The target is the KH type-2 domain of small ribosomal subunit protein uS3 from Protochlamydia amoebophila. Its site is a hydrophobic patch where strands meet helices, bordered by charged side chains.

Target sequence: IRAYLLKKPALVGVSAIKIKRMSGKVEVTIVTARPGLVIGKKGAEIDVLKGELSKLTGKEVWVAVEEVK

Starting antibody Fv: VH: EVQLVQSGAEVKKPGSSVKVSCKASGYSFSISVFSWVRQAPGQGLEWMGVILPILDVANYAQKFQGRVTITADESTSTAYMELSSLRSEDTAVYYCARGFFLRPFSIYYWGQGTLVTVSS VL: NFMLTQPHSVSESPGKTVTISCTRSSGSIDDNPVQWYQQRPGSAPTTVIYEGSKRASGVPDRFSGSIDSSSNSASLTISGLKTEDEADYYCQSRDSKELEMVFGGGTKLTVL

In silico complex, binder last:
């Protein structure tokens, strides 16, 4: 199972998603073993995700990346 | 092992509604997103909408806005699609499709499909 | 909104190589990576290529995906064709503006 998970693109080390809701804002924390792959070159990947989530939720979305140790 | 197992085929009359279920296994439900895609006989694939369960937010293709509702139940690891005001042109195979939160508009796994036939 | 245009059908002999194109009418294909799905007759689709060029688990390395920025198109290349490769192939990309998935019209691959 674990070796199988390592070959999945959406699971480039993502172990959990944490959501914190506040008035008018949503904070999303992506817990990953591979923070560089989640952030992307110059943060491009995370900026795209942030924009999409803001449109979907209608709220200000903050995205943080947390490394699994 | 990743599986998406959908509910069985249905025959419906025009004007009624259908609700198709999709039981998911193999990954945490919270990191997944679920799309619904349909295919009319002899036709291509048509996206209907997506749900991001961890955020409890759904988005629908403009064509289906107002007729489709997509929901998810984390406790049973099941996604649902309900289509109302059925017409004969809604006859199709309906697929649930699994993606992941990080890339919500990509599909990695497909359910087996559910044939919905709308006839009088 | 944009369209993804695929040839309606392609054919080629076993052992040969075929390329299926997918052209995006507007918006950058580089910024909106393409997925490829295979659908054999009577079966559900399966994912073959994701994020432009990555093979899904269990997909043979004779399947490859590529992007051509200058023509704003993606390609699925299948080398060493086998009769089992006969299927419909769909490309798909996102519409980040409308937050939708968009499928190409599909390409029927005949191997003979």
């Amino acid at each position: 199972i674990r070796a199988y998970l390592l070959k999945k693109p959406a699971l480039v080390g993502v172990s959990a998603i944490k959501i914190k809701r506040m008035s008018g804002k949503v904070e999303v924390t992506i817990v990953t073993a591979r923070p560089g792959l989640v952030i992307g070159k110059k943060g491009a990947e995370i900026d795209v995700l942030k924009g999409e989530l803001s449109k979907l939720t209608g709220k200000e979305v903050w995205v943080a990346v947390e490394e699994v140790k | 092992e990743v599986q998406l197992v959908q509910s069985g085929a249905e025959v419906k009359k025009p004007g009624s509604s259908v609700k198709v279920s999709c039981k998911a296994s193999g990954y945490s439900f919270s990191i997944s997103v679920f799309s619904w895609v349909r295919q009319a006989p002899g036709q291509g694939l048509e996206w209907m909408g997506v749900i991001l369960p961890i955020l409890d937010v759904a988005n629908y293709a403009q064509k289906f806005q107002g007729r489709v509702t997509i929901t998810a139940d984390e406790s049973t690891s099941t996604a649902y699609m309900e289509l109302s005001s059925l017409r004969s042109e809604d006859t199709a195979v309906y697929y649930c499709a699994r993606g992941f939160f990080l890339r919500p508009f990509s599909i990695y796994y497909w359910g087996q499909g559910t044939l919905v036939t709308v006839s009088s | 909104n944009f369209m993804l245009t695929q040839p309606h059908s392609v054919s080629e002999s076993p052992g040969k190589t075929v390329t299926i194109s997918c052209t995006r009418s507007s918006g950058s294909i580089d910024d909106n990576p393409v997925q490829w799905y295979q659908q054999r007759p009577g079966s559900a689709p399966t994912t073959v290529i994701y994020e432009g060029s990555k093979r899904a688990s269990g997909v043979p390395d004779r399947f490859s995906g590529s992007i051509d920025s200058s023509s704003n198109s993606a390609s699925l290349t299948i080398s060493g064709l086998k009769t089992e490769d006969e299927a419909d192939y769909y490309c798909q990309s996102r519409d980040s503006k409308e937050l939708e998935m968009v499928f190409g019209g599909g390409t029927k691959l005949t191997v003979l």

All structures and binding effects here are computed, not measured. Numbering is sequential along each chain. Binder residues carry VH or VL, and all others are the target's. Each mutant is made from the template, the best design so far.

## Mutant 1: VH 108, VL 94

Q: Claim: VH Y to H at position 108, with VL R to K at position 94, improves on the starting design. Agree or disagree?

A: Disagree; it is predicted to bind worse. In the template, VH Y108 rests on target P9, and VL R94 forms a salt bridge with target E52. Lysine keeps the charge, but the mutant has no reliable pose to show what goes missing.

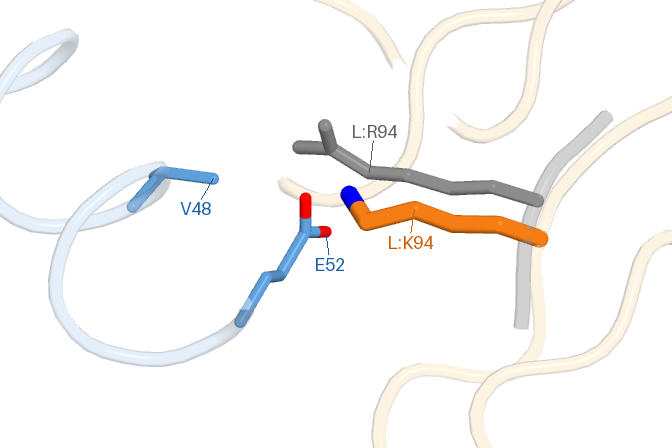
VL R to K at position 94 near target V48 and E52, with the old side chain gray, the new orange and target residues blue. Here and below, any dashes link polar atoms that lie close in one sampled model; the text goes by what most predictions agree on, which may be fewer bonds.

## Mutant 2: VH 57, VL 57

Q: How would you summarise VH V to L at position 57 with VL S to M at position 57?

A: Greatly reduced predicted binding. VH V57 sits against target L56, while VL S57 has no steady partner. Both side chains grow, so crowding is possible, but the mutant cannot be placed with confidence.

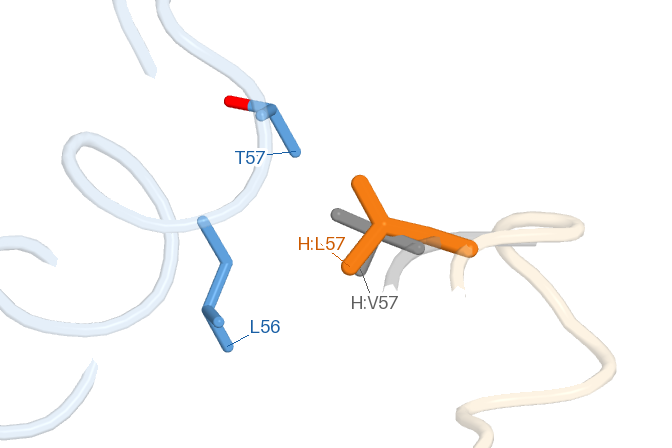
VH V to L at position 57, with target L56 and T57.

## Mutant 3: VH 103, VL 96

Q: What would you expect from VH R to F at position 103 with VL S to Y at position 96?

A: Expect roughly unchanged binding, so the template stays. VH 103 trades its salt bridge with E45 for packing against A10. VL 96 gives up hydrogen bonds to E52 and K55 and leans on E52 instead. VH F101 also gains L49, and VH L102 gains I30, so new packing may offset the lost polar bonds.

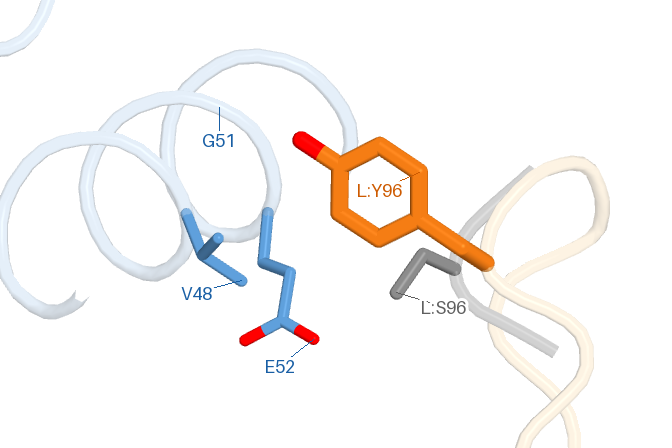
VL S to Y at position 96, with target V48, G51 and E52.

## Mutant 4: VH 105, VL 51

Q: Is binding better with VH F to L at position 105 and VL E to L at position 51?

A: No, it is predicted to be far worse. VH F105 lies against E52, whereas VL E51 has no consistent contact. Losing the ring's broad face may matter, but no trustworthy pose emerges to confirm it.

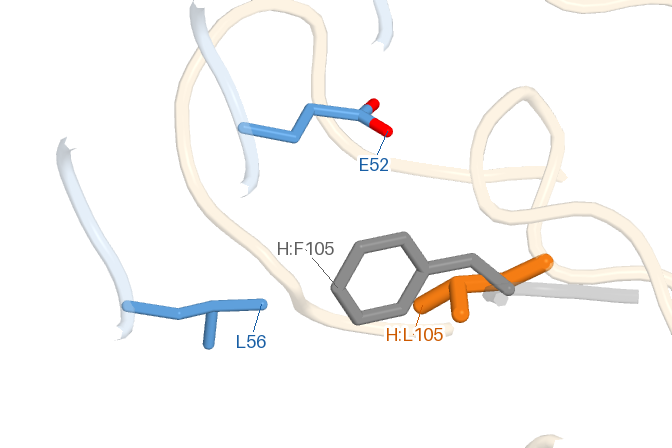
VH F to L at position 105, overlaid on the template's pose, with target E52 and L56.

## Mutant 5: VH 31, VL 94

Q: What happens to engagement with VH I to N at position 31 and VL R to Y at position 94?

A: Stronger engagement is predicted, and this becomes the template. VH 31 still meets I17. At VL 94, the salt bridge to E52 gives way to a hydrogen bond plus packing, a combination tyrosine's hydroxyl and ring can supply. VH L102 gains I30, while VL S96 and VL L99 let go of E52. Neither mutation can be credited alone.

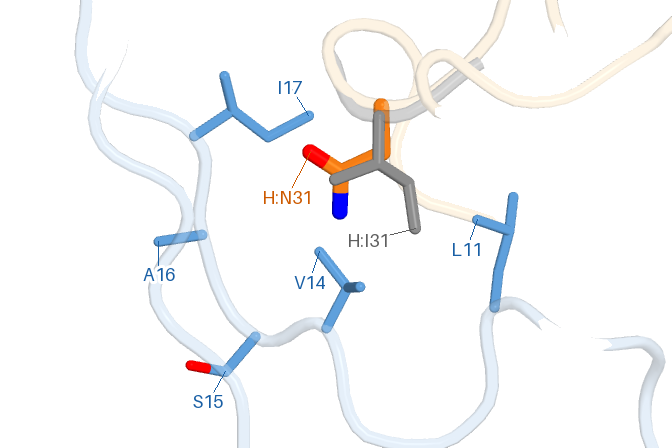
VH I to N at position 31, with target L11, V14 and I17.

## Mutant 6: VH 54 and 55

Q: VH I to F at position 54 with VH L to V at position 55: tighter, looser or the same?

A: Much looser, as modelled. In CDR-H2, VH I54 covers I17 and I19, VH L55 meets I19, and both make backbone hydrogen bonds to R21. Reshaping the pair may spoil this fit along the strand, though the new pose is uncertain.

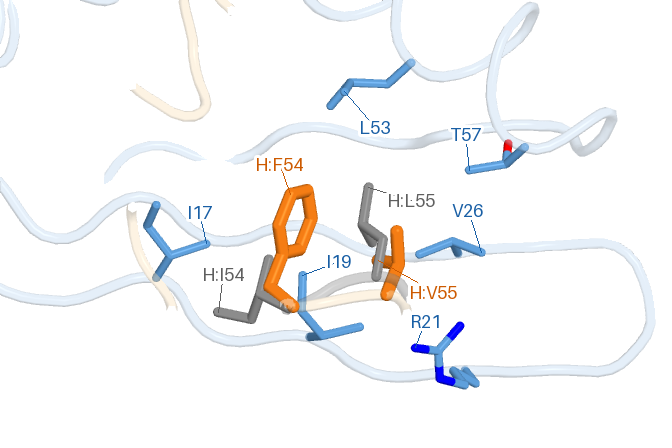
VH I to F at position 54 and L to V at position 55, overlaid on the template's pose, with target I17, I19 and R21.

## Mutant 7: VH 101, VL 99

Q: Claim: VH F to L at position 101, with VL L to T at position 99, beats the template. Agree or disagree?

A: Disagree; predicted binding is far worse. VH F101 spans I17, V28 and L53, and VL L99 lies against K55 and L56. Both replacements offer less hydrophobic surface, a plausible cause, although no dependable pose remains.

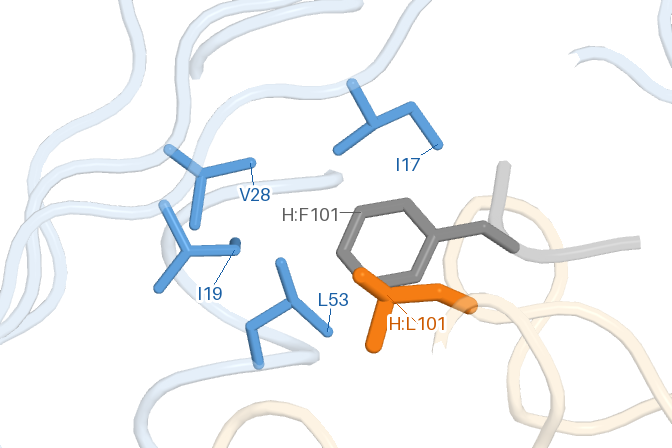
VH F to L at position 101, with target I17, V28 and L53.

## Mutant 8: VH 27, VL 101

Q: What is the net effect of VH Y to F at position 27 with VL M to I at position 101?

A: Enhanced predicted binding, and both mutations carry forward. Neither position touches the target steadily, before or after. The pose shifts, perhaps through altered loop packing, but direct contacts do not explain the gain.

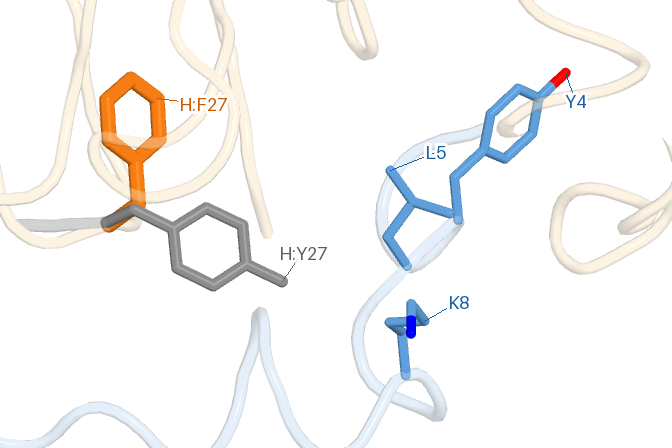
VH Y to F at position 27, with target Y4, L5 and K8.

## Mutant 9: VH 54, VL 50

Q: What should we expect from VH I to H at position 54 with VL Y to F at position 50?

A: Expect weaker binding. VH H54 keeps I17, I19 and R21, and framework residue VL 50 adds L6 to its K8 contact. VH N31 leaves I17 to bond with the L11 backbone, while VH Y109 and VL T46 reach Y4. These additions do not explain the decline; polar histidine may suit the two target isoleucines less well.

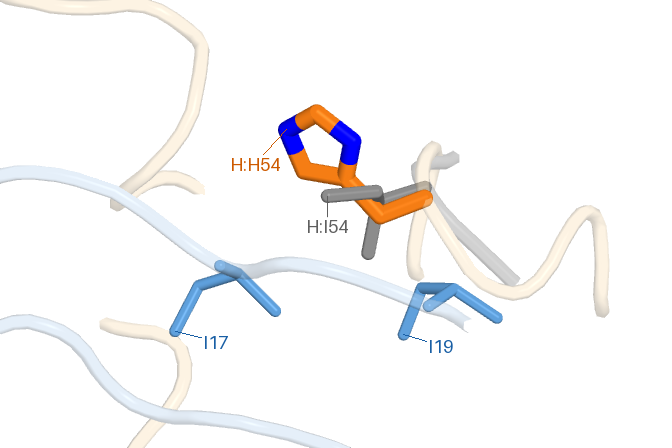
VH I to H at position 54, with target I17 and I19.

## Mutant 10: VL 56

Q: Does VL A to L at position 56 improve binding?

A: No, the prediction is about the same, and alanine stays. Leucine reaches P9 where alanine has no steady contact, but this extra touch on a target loop seems to add little.

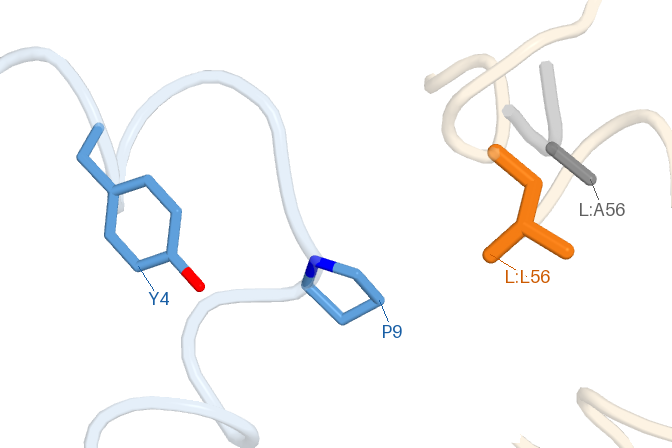
VL A to L at position 56, with target Y4 and P9.

## Mutant 11: VH 104

Q: How does VH P to I at position 104 affect engagement?

A: Predicted engagement is stronger, giving a new template. Proline in CDR-H3 only grazes L49 and E52. Isoleucine also brushes L53 and L56, while VH F105 loses L56. The contacts stay light, so the gain may reflect broader coverage of the helix's leucines or a freer backbone.

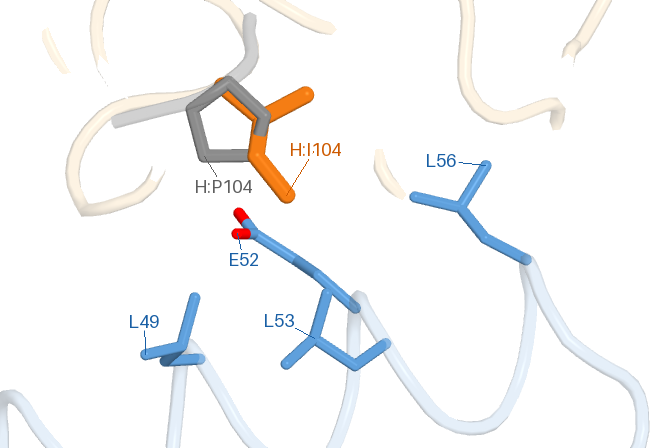
VH P to I at position 104, with target L49, E52, L53 and L56.

## Mutant 12: VH 55 and 103

Q: What is the verdict on VH L to I at position 55 with VH R to V at position 103?

A: Looser, by prediction. VH I55 keeps I19 and R21, and VH V57 picks up L56. VH 103 exchanges its E45 salt bridge for packing against L11. That may cost something, but mutant 3 loses the bridge without a net penalty, so the branching at VH 55 could also matter.

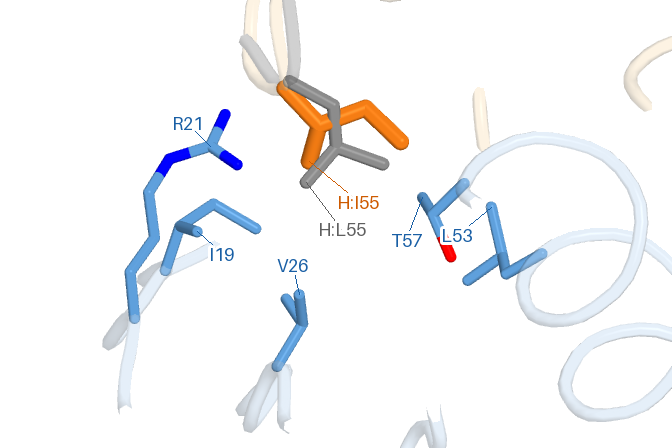
VH L to I at position 55, with target I19 and R21.

## Mutant 13: VH 101, VL 50

Q: Claim: VH F to Y at position 101, with VL Y to F at position 50, makes a better binder. Agree or disagree?

A: Disagree; it is predicted to bind far worse, with no reliable pose. One mutation would put a hydroxyl among nonpolar I17, V28 and L53. The other removes a hydroxyl from VL Y50, which now hydrogen-bonds to the K7 backbone. Either could hurt.

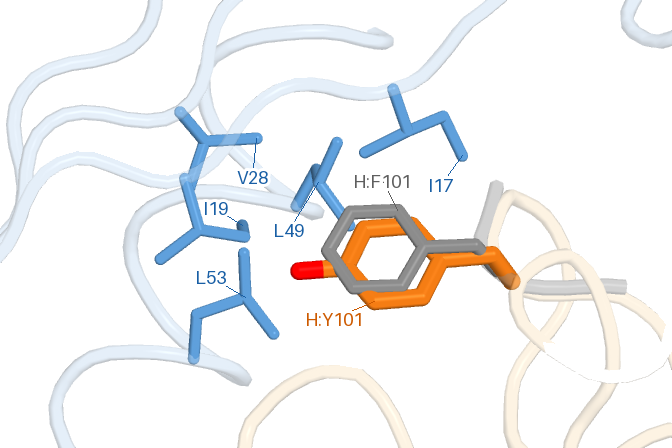
VH F to Y at position 101, with target I17, V28 and L53.

## Mutant 14: VH 104, VL 97

Q: How would you sum up VH I to K at position 104 with VL K to D at position 97?

A: Sharply reduced predicted binding. The pose shifts, and VH K104 skims only V48 and E52. VL 97 goes from grazing K55 to a backbone hydrogen bond with it, VH V57 gains L56 and VH L102 gains L49. However, VH R103 loses E45 and VH F105 loses E52. A charge may be unwelcome beside the helix's leucines.

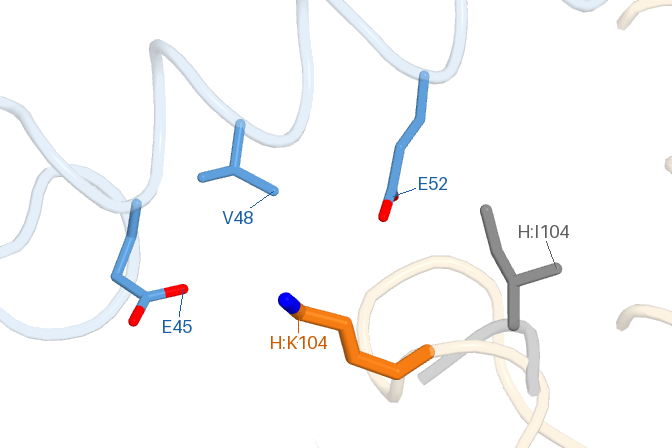
VH I to K at position 104, with the template overlaid on the new pose beside target E45, V48 and E52.

## Mutant 15: VH 59

Q: What would you expect from VH N to E at position 59?

A: Expect much weaker binding. Neutral VH N59 rests against L56. Glutamate is longer and charged, probably a poor neighbour for leucine, though the mutant's placement is unresolved.

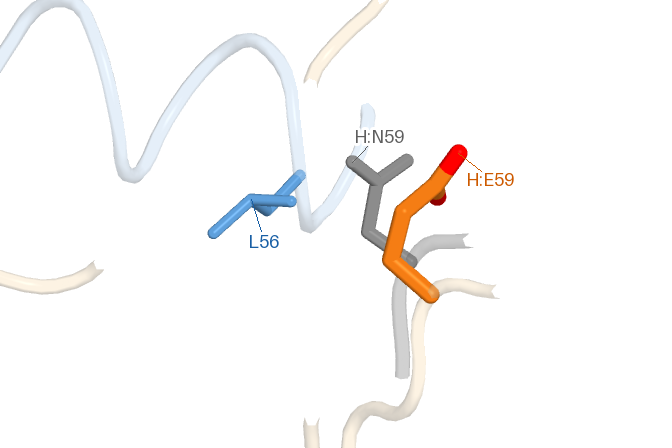
VH N to E at position 59, with target L56.

## Mutant 16: VH 31 and 104

Q: Is binding better with VH N to Q at position 31 and VH I to L at position 104?

A: No, it is predicted to be worse. VH Q31 keeps I17. VH L104 presses more firmly on L49 and E52 but no longer brushes L53 or L56, and VH L102 loses V14. Shape may count as well as hydrophobicity, though either mutation could be responsible.

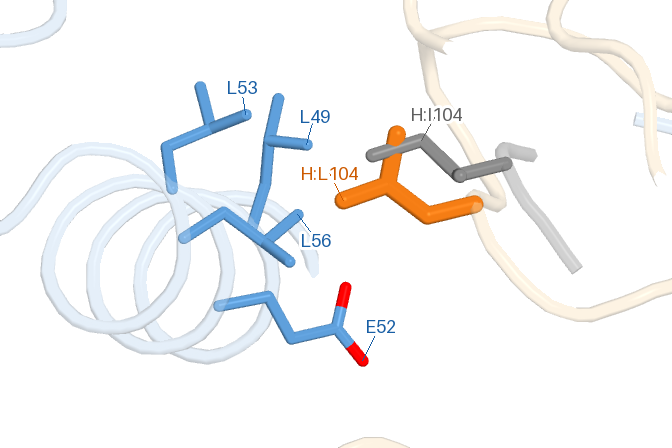
VH I to L at position 104, with target L49, E52, L53 and L56.

## Mutant 17: VH 55

Q: What does VH L to D at position 55 do to engagement?

A: Far weaker engagement is predicted, and no convincing pose forms. Leucine lies against I19 and makes a backbone hydrogen bond to R21. Aspartate might seem a partner for that arginine, but burying a charge in place of hydrophobic packing probably costs too much.

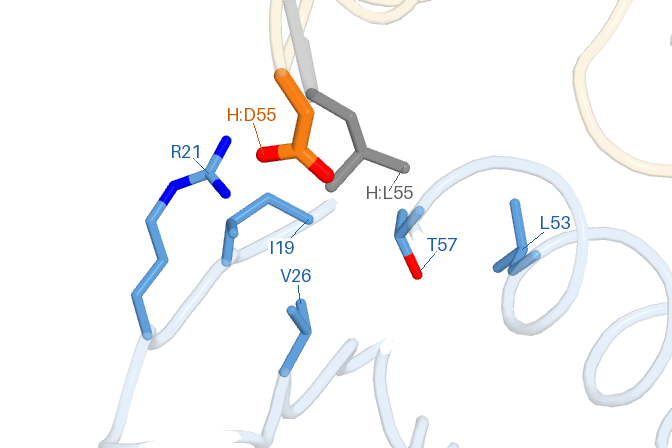
VH L to D at position 55, overlaid on the template's pose, with target I19, R21 and V26.

## Mutant 18: VH 102 and 105

Q: VH L to M at position 102 with VH F to Y at position 105: tighter, looser or the same?

A: Looser, as computed. VH 102 keeps I30 and V38 but swaps V14 for L49, which VH F101 also gains. VH 105 goes from packing against E52 to merely skimming E52 and L56. Either altered fit could account for the loss.

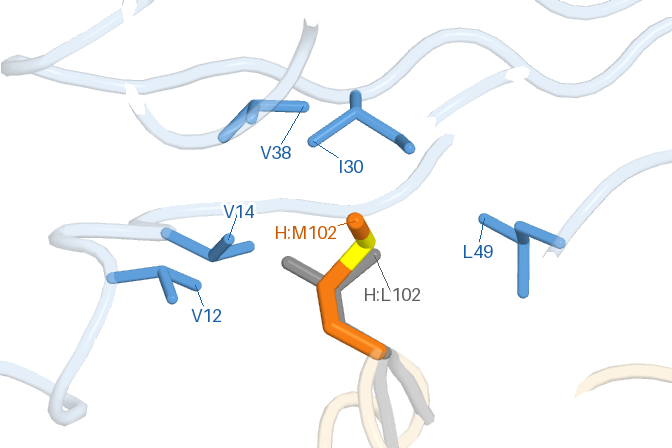
VH L to M at position 102, with target V14, I30, V38 and L49.

## What this target wants

The best design is mutant 11, which includes the mutations of mutants 5 and 8. It is predicted to bind far better than the start, with moderate confidence in its interface.

Final sequence: VH: EVQLVQSGAEVKKPGSSVKVSCKASGFSFSNSVFSWVRQAPGQGLEWMGVILPILDVANYAQKFQGRVTITADESTSTAYMELSSLRSEDTAVYYCARGFFLRIFSIYYWGQGTLVTVSS VL: NFMLTQPHSVSESPGKTVTISCTRSSGSIDDNPVQWYQQRPGSAPTTVIYEGSKRASGVPDRFSGSIDSSSNSASLTISGLKTEDEADYYCQSYDSKELEIVFGGGTKLTVL

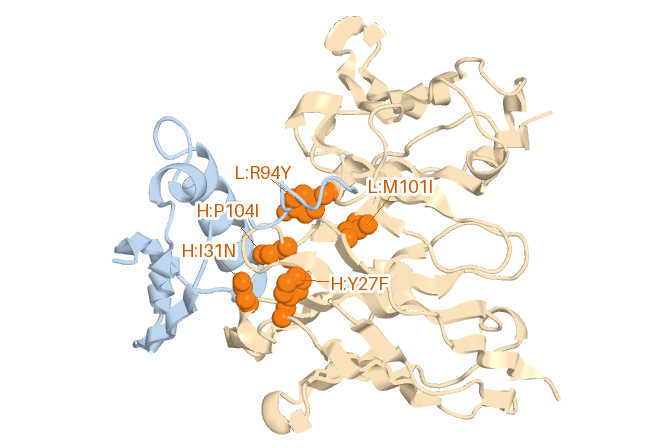
The final complex, with the target pale blue, the binder pale orange and side chains that differ from the start as orange spheres.

The predictions favor a hydrophobic CDR-H3, with VH F101 against I17, V28 and L53, VH L102 against V14, I30 and V38, and VH F105 against E52. Isoleucine at VH 104 is the only improvement isolated by a single mutation, despite its light contacts. In CDR-H2, they favor aliphatic VH I54 and VH L55 along the strand, with VH L52 and neutral VH N59 on target L56, which VL L99 also covers.

Polar contacts complete the interface: VH R103 with E45, VL Y50 with the K7 backbone and VL S96 with K55. VH N31 with VL Y94, and VH F27 with VL I101, are favored only as pairs.

The clearest predicted liabilities are acidic residues at VH 55 and VH 59. Paired mutations also caution against lysine at VH 104, shrinking or hydroxylating VH F101 and VH F105, and reshaping CDR-H2 side chains. Extra contacts alone do not ensure better predicted binding.